Biochemist: How does a binder cover exposed hydrophobic side chains, satisfy nearby charges and hold a glycine-rich tail all at once? That is the problem on this MoaD family protein from Methanosarcinales.

The target is: MVIVKFFSTLRNITEVREAIIEQEGSVYDILNALLSNYGDLKEAIFDEKGDIYINILLNGRNIEYLNGPATMVSQHDTLYLFPPIAGG

The starting nanobody is: QVQLQESGGGLVQAGGSLRLSCAASGSVDSIELAGWYRQAPGKLRELVAAIDDDGDTNYADSVKGRFTISRDNAKNTVYLQMNSLKAEDTAVYYCNAIILSRGILGQYWGQGTQVTVSS

Co-folded model of the target and the binder:
Amino acid sequence: MVIVKFFSTLRNITEVREAIIEQEGSVYDILNALLSNYGDLKEAIFDEKGDIYINILLNGRNIEYLNGPATMVSQHDTLYLFPPIAGG
Amino acid sequence: QVQLQESGGGLVQAGGSLRLSCAASGSVDSIELAGWYRQAPGKLRELVAAIDDDGDTNYADSVKGRFTISRDNAKNTVYLQMNSLKAEDTAVYYCNAIILSRGILGQYWGQGTQVTVSS
């Protein structure tokens, strides 16, 4: 299972702290699977072009330092989803 | 404004222990996710351990069973207990945290603390 944890405004949309996804795949695949149960997340995660604009960490590492949305996620991994983080 | 300050680094013999601290100061509503990263000379910065607001943890394979991350929310401080230290643990250790401050999420890095393990 992949654990997906929601933070801040994303948690308000889902009304849960975490969800379990029973598949493996890219970050993109896991996010699309998530929308089956949490359709209201679509506009909170993806822009009009379908690009991810939120902050996503795999086991604590931001995916921008891995393979971005193509980063592979395995069972027992945890994805952390944060809304866009304000720049200083 | 939020700042992170690491402490607890130093010189230690192989097999020894150190405890690192990362104190968040300023207007801290909550620490949503915190972690320790390390960087040895000539290497990329790597994740060592992370802890979230539920207290759930993740560790790099190279430190599992030897290092323990923890947090004290009353003190806005994150700790790394490093046991059974090896020469390969020598690095600058950085604290990183995603912190809610006055309703705004920010990501912050400390300046780093040196850990040197002698054989």

Structural biologist: All structures and binding effects here are computed, not measured, and numbering runs sequentially along each chain, without an antibody scheme. The binder's CDR2 aspartates face target K5, R11 and R17. CDR1 and CDR3 cover the target's F7, L57, Y80 and F82, and CDR3 reaches its tail, I85 to G88.

Biochemist: How would G106->Y in CDR3 change the interaction?

Structural biologist: It likely wouldn't change it. Glycine grazes target I85 and A86, while tyrosine rests against A86, apparently adding too little here. The starting design remains the current lead.

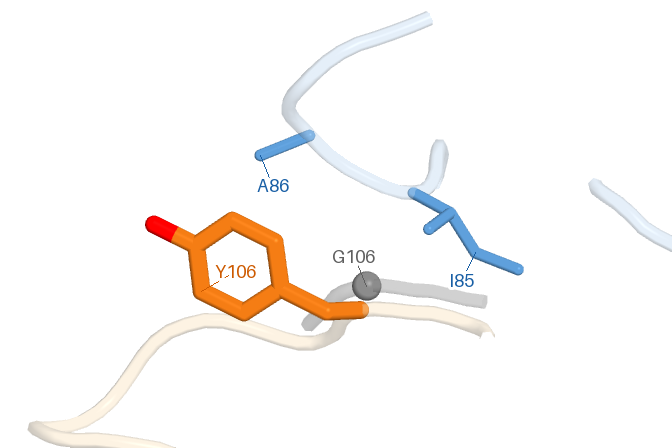
G106->Y near target I85 and A86, with the old side chain gray, the new one orange and target residues blue. In every panel, a dashed line is a polar contact in that particular model; some don't hold up in repeat predictions, and the text doesn't count them.

Biochemist: What verdict would you give E32->D/L33->F/G106->Y?

Structural biologist: Favourable; predicted binding goes up, and this becomes the current lead. In CDR1, D32 keeps target F7 but loses F82. F33 adds target L57 and G60 to leucine's Y80 and F82, and Y106 lies along A86 to G88. The broader ring plausibly covers the hydrophobic patch better, though its effect isn't isolated.

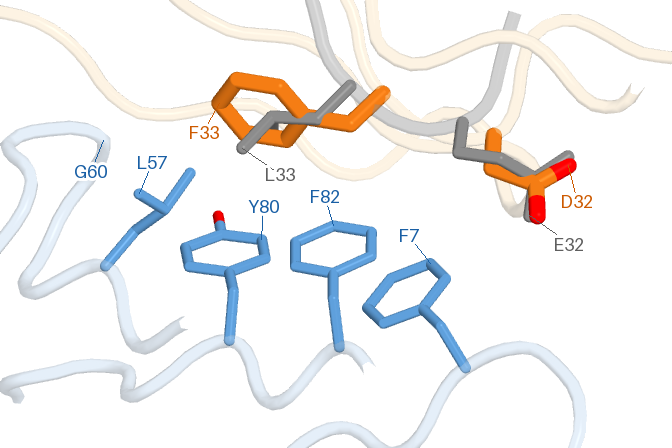
L33->F and E32->D with target F7, L57, G60, Y80 and F82.

Biochemist: Would N58->Y/L105->S hurt how the binder sticks?

Structural biologist: Yes, it's predicted to hurt badly. In CDR2, Y58 keeps target N59 and adds a hydrogen bond to Y80. In CDR3, S105 retains the backbone hydrogen bond to target A86 but loses leucine's contacts with S8 and P83. Lost nonpolar coverage may outweigh the new bond.

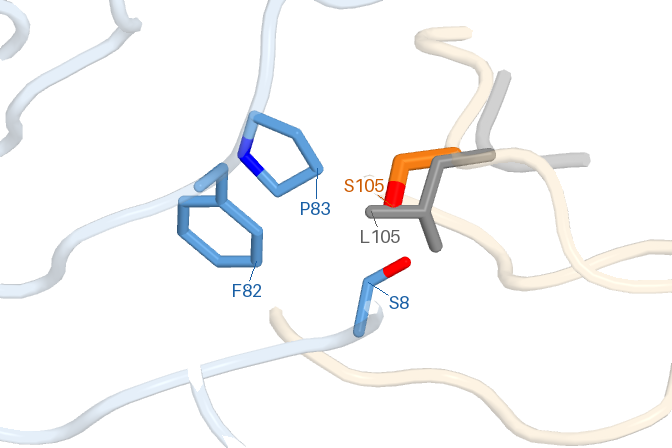
L105->S beside target S8, F82 and P83.

Biochemist: Is the effect of R102->H on affinity positive, negative or null?

Structural biologist: Null, by prediction. Neither side chain at this CDR3 position makes steady contact with the target, so R102 stays.

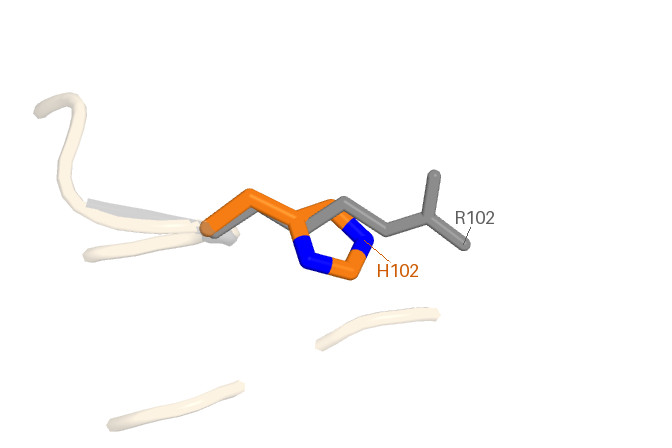
R102->H, with no target residue close enough to draw.

Biochemist: Is binding lost with N58->T?

Structural biologist: Yes, predicted binding declines. Asparagine sits against target N59, whereas threonine only brushes Y80. The shorter, branched side chain probably cannot reach that loop.

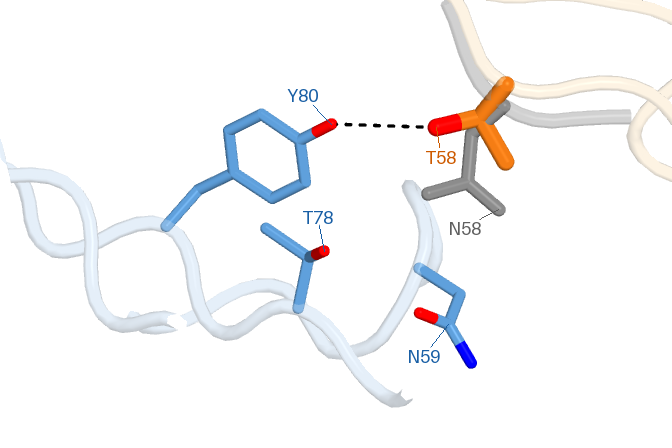
N58->T near target N59, T78 and Y80.

Biochemist: Is I98->L in CDR3 bad news?

Structural biologist: Yes, very bad news for predicted binding. Isoleucine touches target F82 and I85; leucine keeps only F82, and binder L105 loses target S8. The two are equally large, so the position of the branch seems to matter.

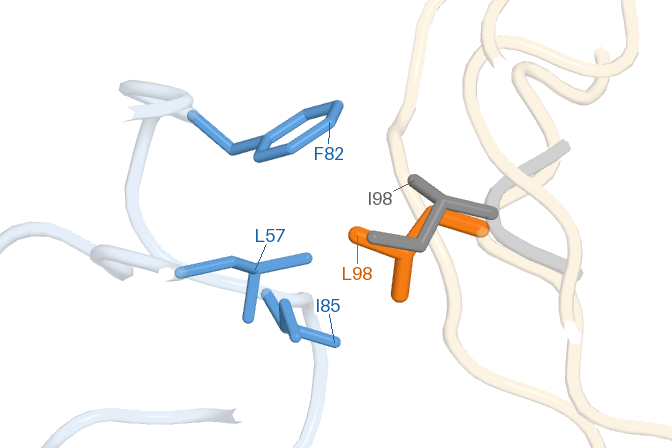
I98->L with target L57, F82 and I85.

Biochemist: How would D54->G/L105->F change the interaction?

Structural biologist: It is expected to weaken it greatly. Glycine gives up the salt bridge to target R17. F105 keeps leucine's contacts and adds target I85, but binder L47 and N58 leave the target's N59 to R61 loop. Either the missing charge or the bulkier ring could be responsible.

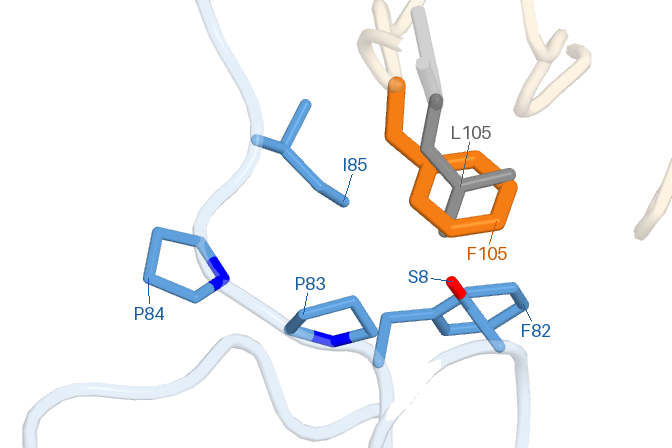
L105->F among target S8, F82, P83 and I85.

Biochemist: Your verdict on L100->E in CDR3?

Structural biologist: Favourable; computed binding rises, making this the current lead. Neither residue steadily touches the target, but binder Q107 gains a backbone hydrogen bond to target G87. The benefit may come indirectly, through loop shape.

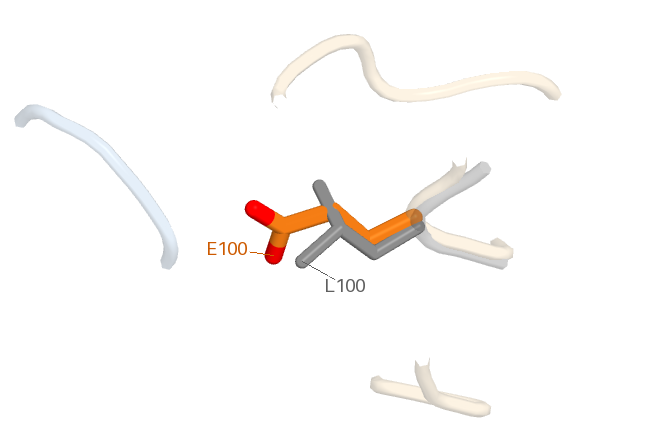
L100->E, with no target residue near enough to show.

Biochemist: Would F33->Y/D54->T/L105->I hurt?

Structural biologist: Yes, it's predicted to. Y33 loses target G60, and I105 trades target F82 for I85. T54 touches target R17 without a salt bridge, and binder D53 loses its bridge there too. Poorer charge pairing is one possible cause.

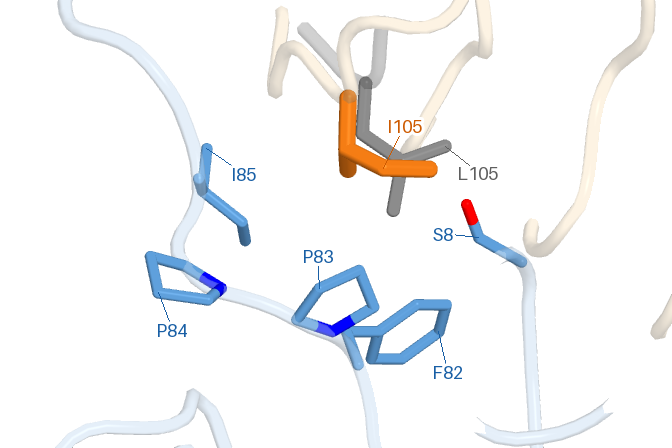
L105->I beside target S8, F82, P83 and I85.

Biochemist: Is D32->E positive, negative or null?

Structural biologist: Null in the predictions. Aspartate lies against target F7 and glutamate only skims it, so that contact seems to matter little. D32 stays.

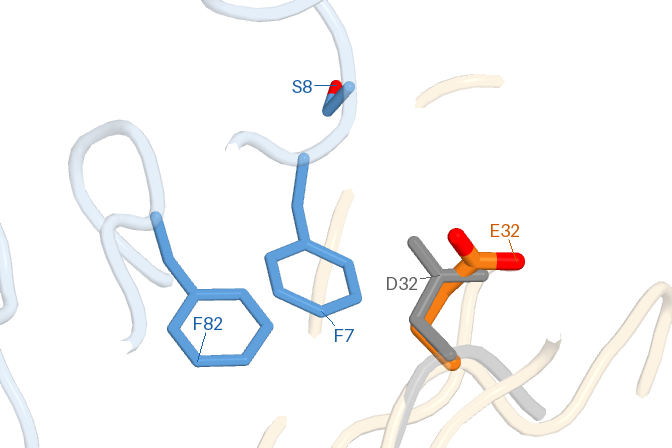
D32->E near target F7, S8 and F82.

Biochemist: Is binding lost with F33->T/D52->N?

Structural biologist: Yes, predicted binding falls sharply, and the complex cannot be modelled reliably. The variant removes both the ring covering target L57, Y80 and F82 and a charge paired with target K5. Either loss could matter, but the new contacts are unknown.

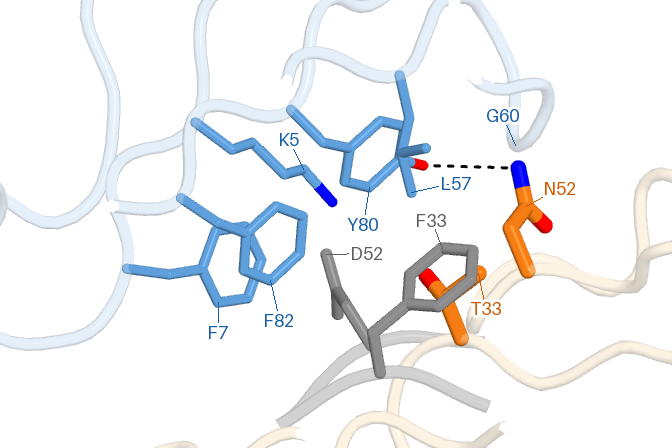
F33->T and D52->N with target K5, F7, L57, Y80 and F82.

Biochemist: Is S101->Y/I104->F in CDR3 bad news?

Structural biologist: No, the prediction is good news, and this becomes the current lead. Position 101 makes no steady contact before or after. F104 settles against target A86, which isoleucine scarcely reached, and binder L105 gains target I85. Better tail coverage may outweigh a few contacts lost elsewhere, though neither replacement is isolated.

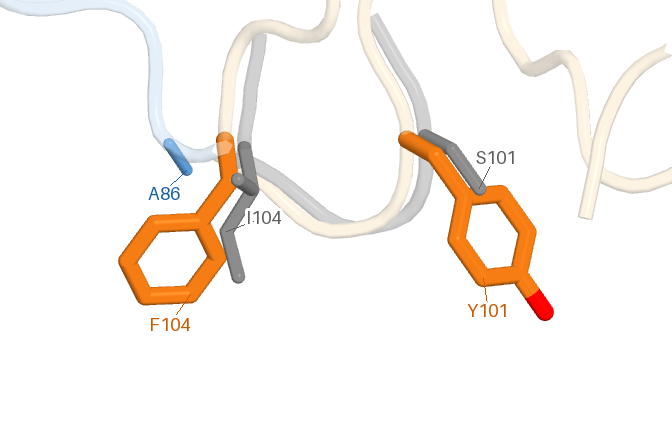
I104->F and S101->Y with target A86.

Biochemist: How would G55->D/D56->N/Y106->G change the interaction?

Structural biologist: It should weaken it greatly, by prediction. Position 55 stays out of contact. N56 escapes the like charge of target E18 but forfeits the salt bridge to K5. G106 loses target A86 and G87, and binder F104 leaves A86. Both charge pairing and tail coverage may contribute.

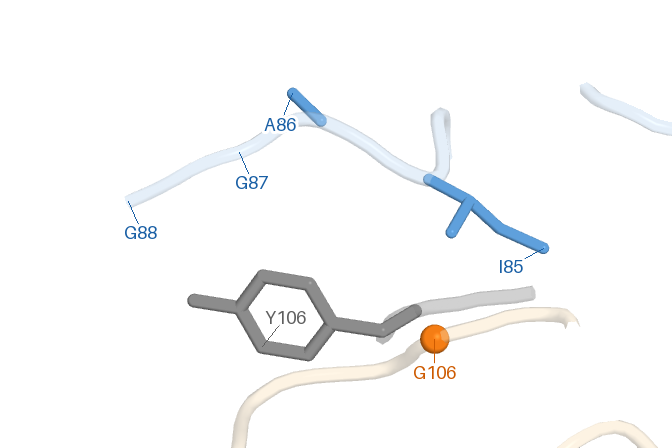
Y106->G beside target I85 to G88.

Biochemist: What verdict for D54->Q/Q107->Y?

Structural biologist: Unfavourable; modelled binding goes down. Y107 keeps the backbone bond to target G87 and adds I85. Q54 still touches target R17, but neither it nor binder D53 now forms a salt bridge there. Every variant lacking D54 has fared worse, which suggests its charge matters, though all carried other replacements.

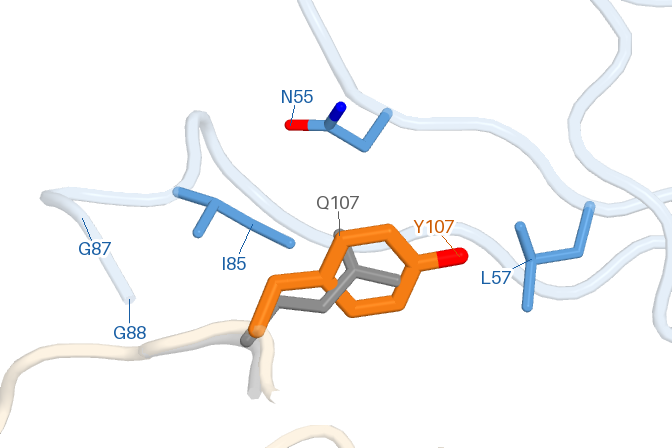
Q107->Y with target N55, L57, I85 and G87.

Biochemist: Would D32->E/R102->H/Y106->G hurt?

Structural biologist: Yes, severely, according to the prediction. E32 meets target F7 and H102 stays clear. G106 only grazes the tail, while binder F104 loses target A86 and Q107 its bond to G87. The first two replacements were neutral on earlier leads, which points to the missing ring. It added little at the start, so its value may depend on its neighbours.

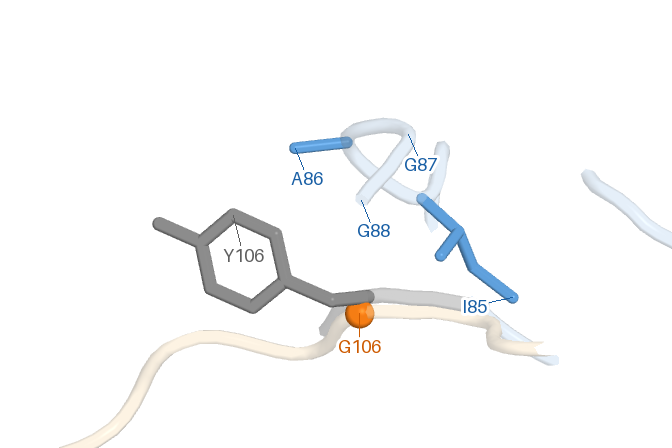
Y106->G along target I85, A86, G87 and G88.

Biochemist: Is D32->T positive, negative or null?

Structural biologist: Null, as computed. Threonine sits closer to target F7 and F82 than aspartate, without evident benefit, so D32 stays.

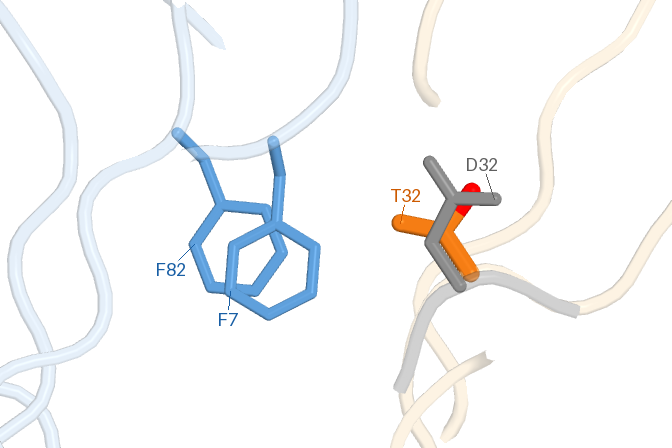
D32->T next to target F7 and F82.

Biochemist: Is binding lost with Y106->F?

Structural biologist: No, it's predicted to be preserved. Phenylalanine keeps target A86 and G87 and adds G88, suggesting the hydroxyl is dispensable. Y106 stays.

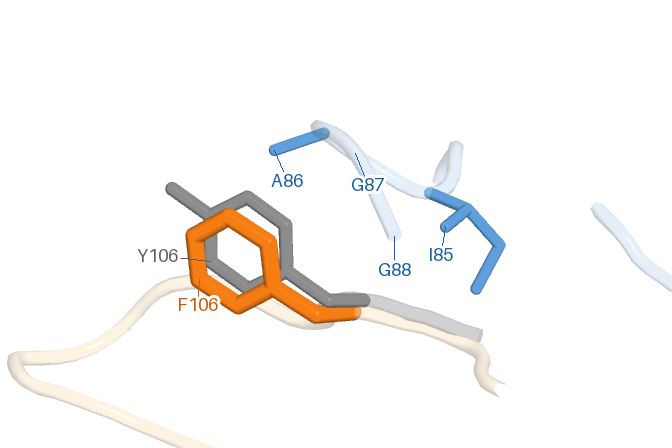
Y106->F beside target I85 to G88.

Biochemist: Is L105->P bad news?

Structural biologist: Yes, predicted binding drops steeply. Proline keeps target S8, P83, I85 and a backbone bond to A86, but loses F82. Binder F33 also loses F82, and F104 loses A86. Proline's short, rigid ring may distort the loop's fit.

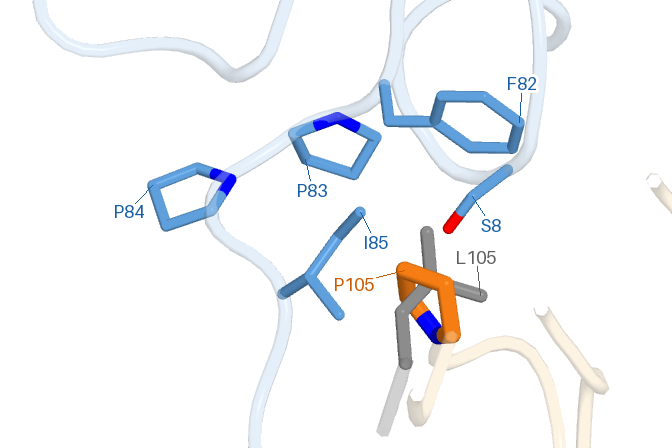
L105->P among target S8, F82, P83 and I85.

Biochemist: How would F33->L/D53->S change the interaction?

Structural biologist: It is predicted to weaken it. L33 keeps target Y80 and F82 but loses L57, and S53 gives up salt bridges to target R11 and R17. Either could explain the decline.

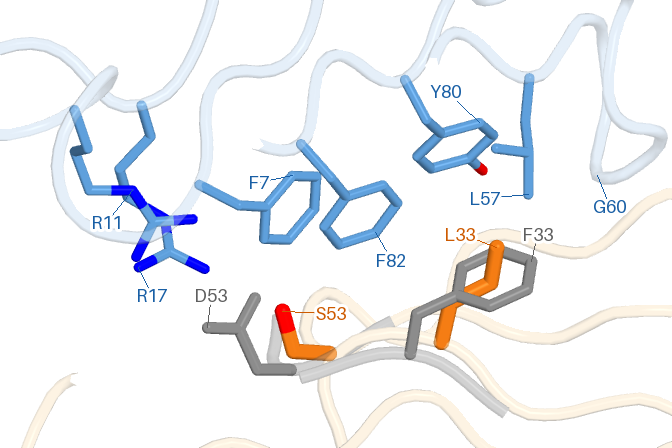
F33->L and D53->S with target R11, R17, L57, Y80 and F82.

Biochemist: Which design comes out best overall?

Structural biologist: The one carrying E32->D/L33->F/L100->E/S101->Y/I104->F/G106->Y. It is predicted to bind far better than the start, with a confidently modelled interface.

Its sequence is: QVQLQESGGGLVQAGGSLRLSCAASGSVDSIDFAGWYRQAPGKLRELVAAIDDDGDTNYADSVKGRFTISRDNAKNTVYLQMNSLKAEDTAVYYCNAIIEYRGFLYQYWGQGTQVTVSS

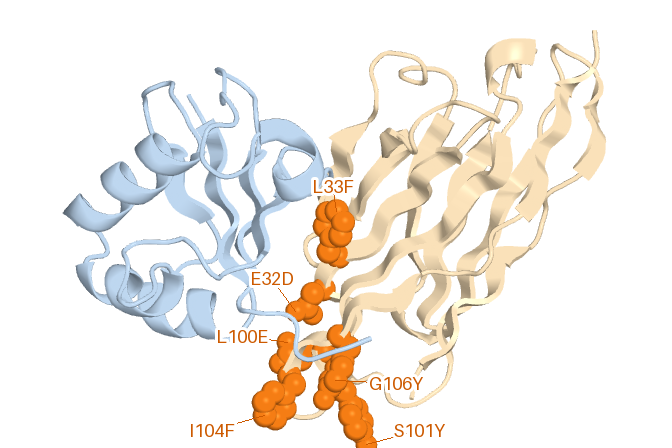
The final complex, target pale blue and binder pale orange, with side chains that differ from the start as orange spheres.

Biochemist: So what does this target want from a binder?

Structural biologist: The predictions favor phenylalanine at binder 33 over target L57, Y80 and F82, isoleucine at 98 against F82, and leucine at 105 beside P83. They favor aromatic rings at binder 104 and 106 along the tail, backbone hydrogen bonds from 105 and 107, and glutamate over leucine at 100. Binder Y37, L47 and N58 hold the target's N59 to R61 loop. Aspartates at binder 52, 53, 54 and 56 suit target K5, R11 and R17, though that evidence comes from combined replacements.

Binder positions 32 and 102 tolerate the alternatives tried. The predictions argue against neutralizing the acidic cluster, shrinking 33 or 106, and placing threonine at 58, leucine at 98 or proline at 105.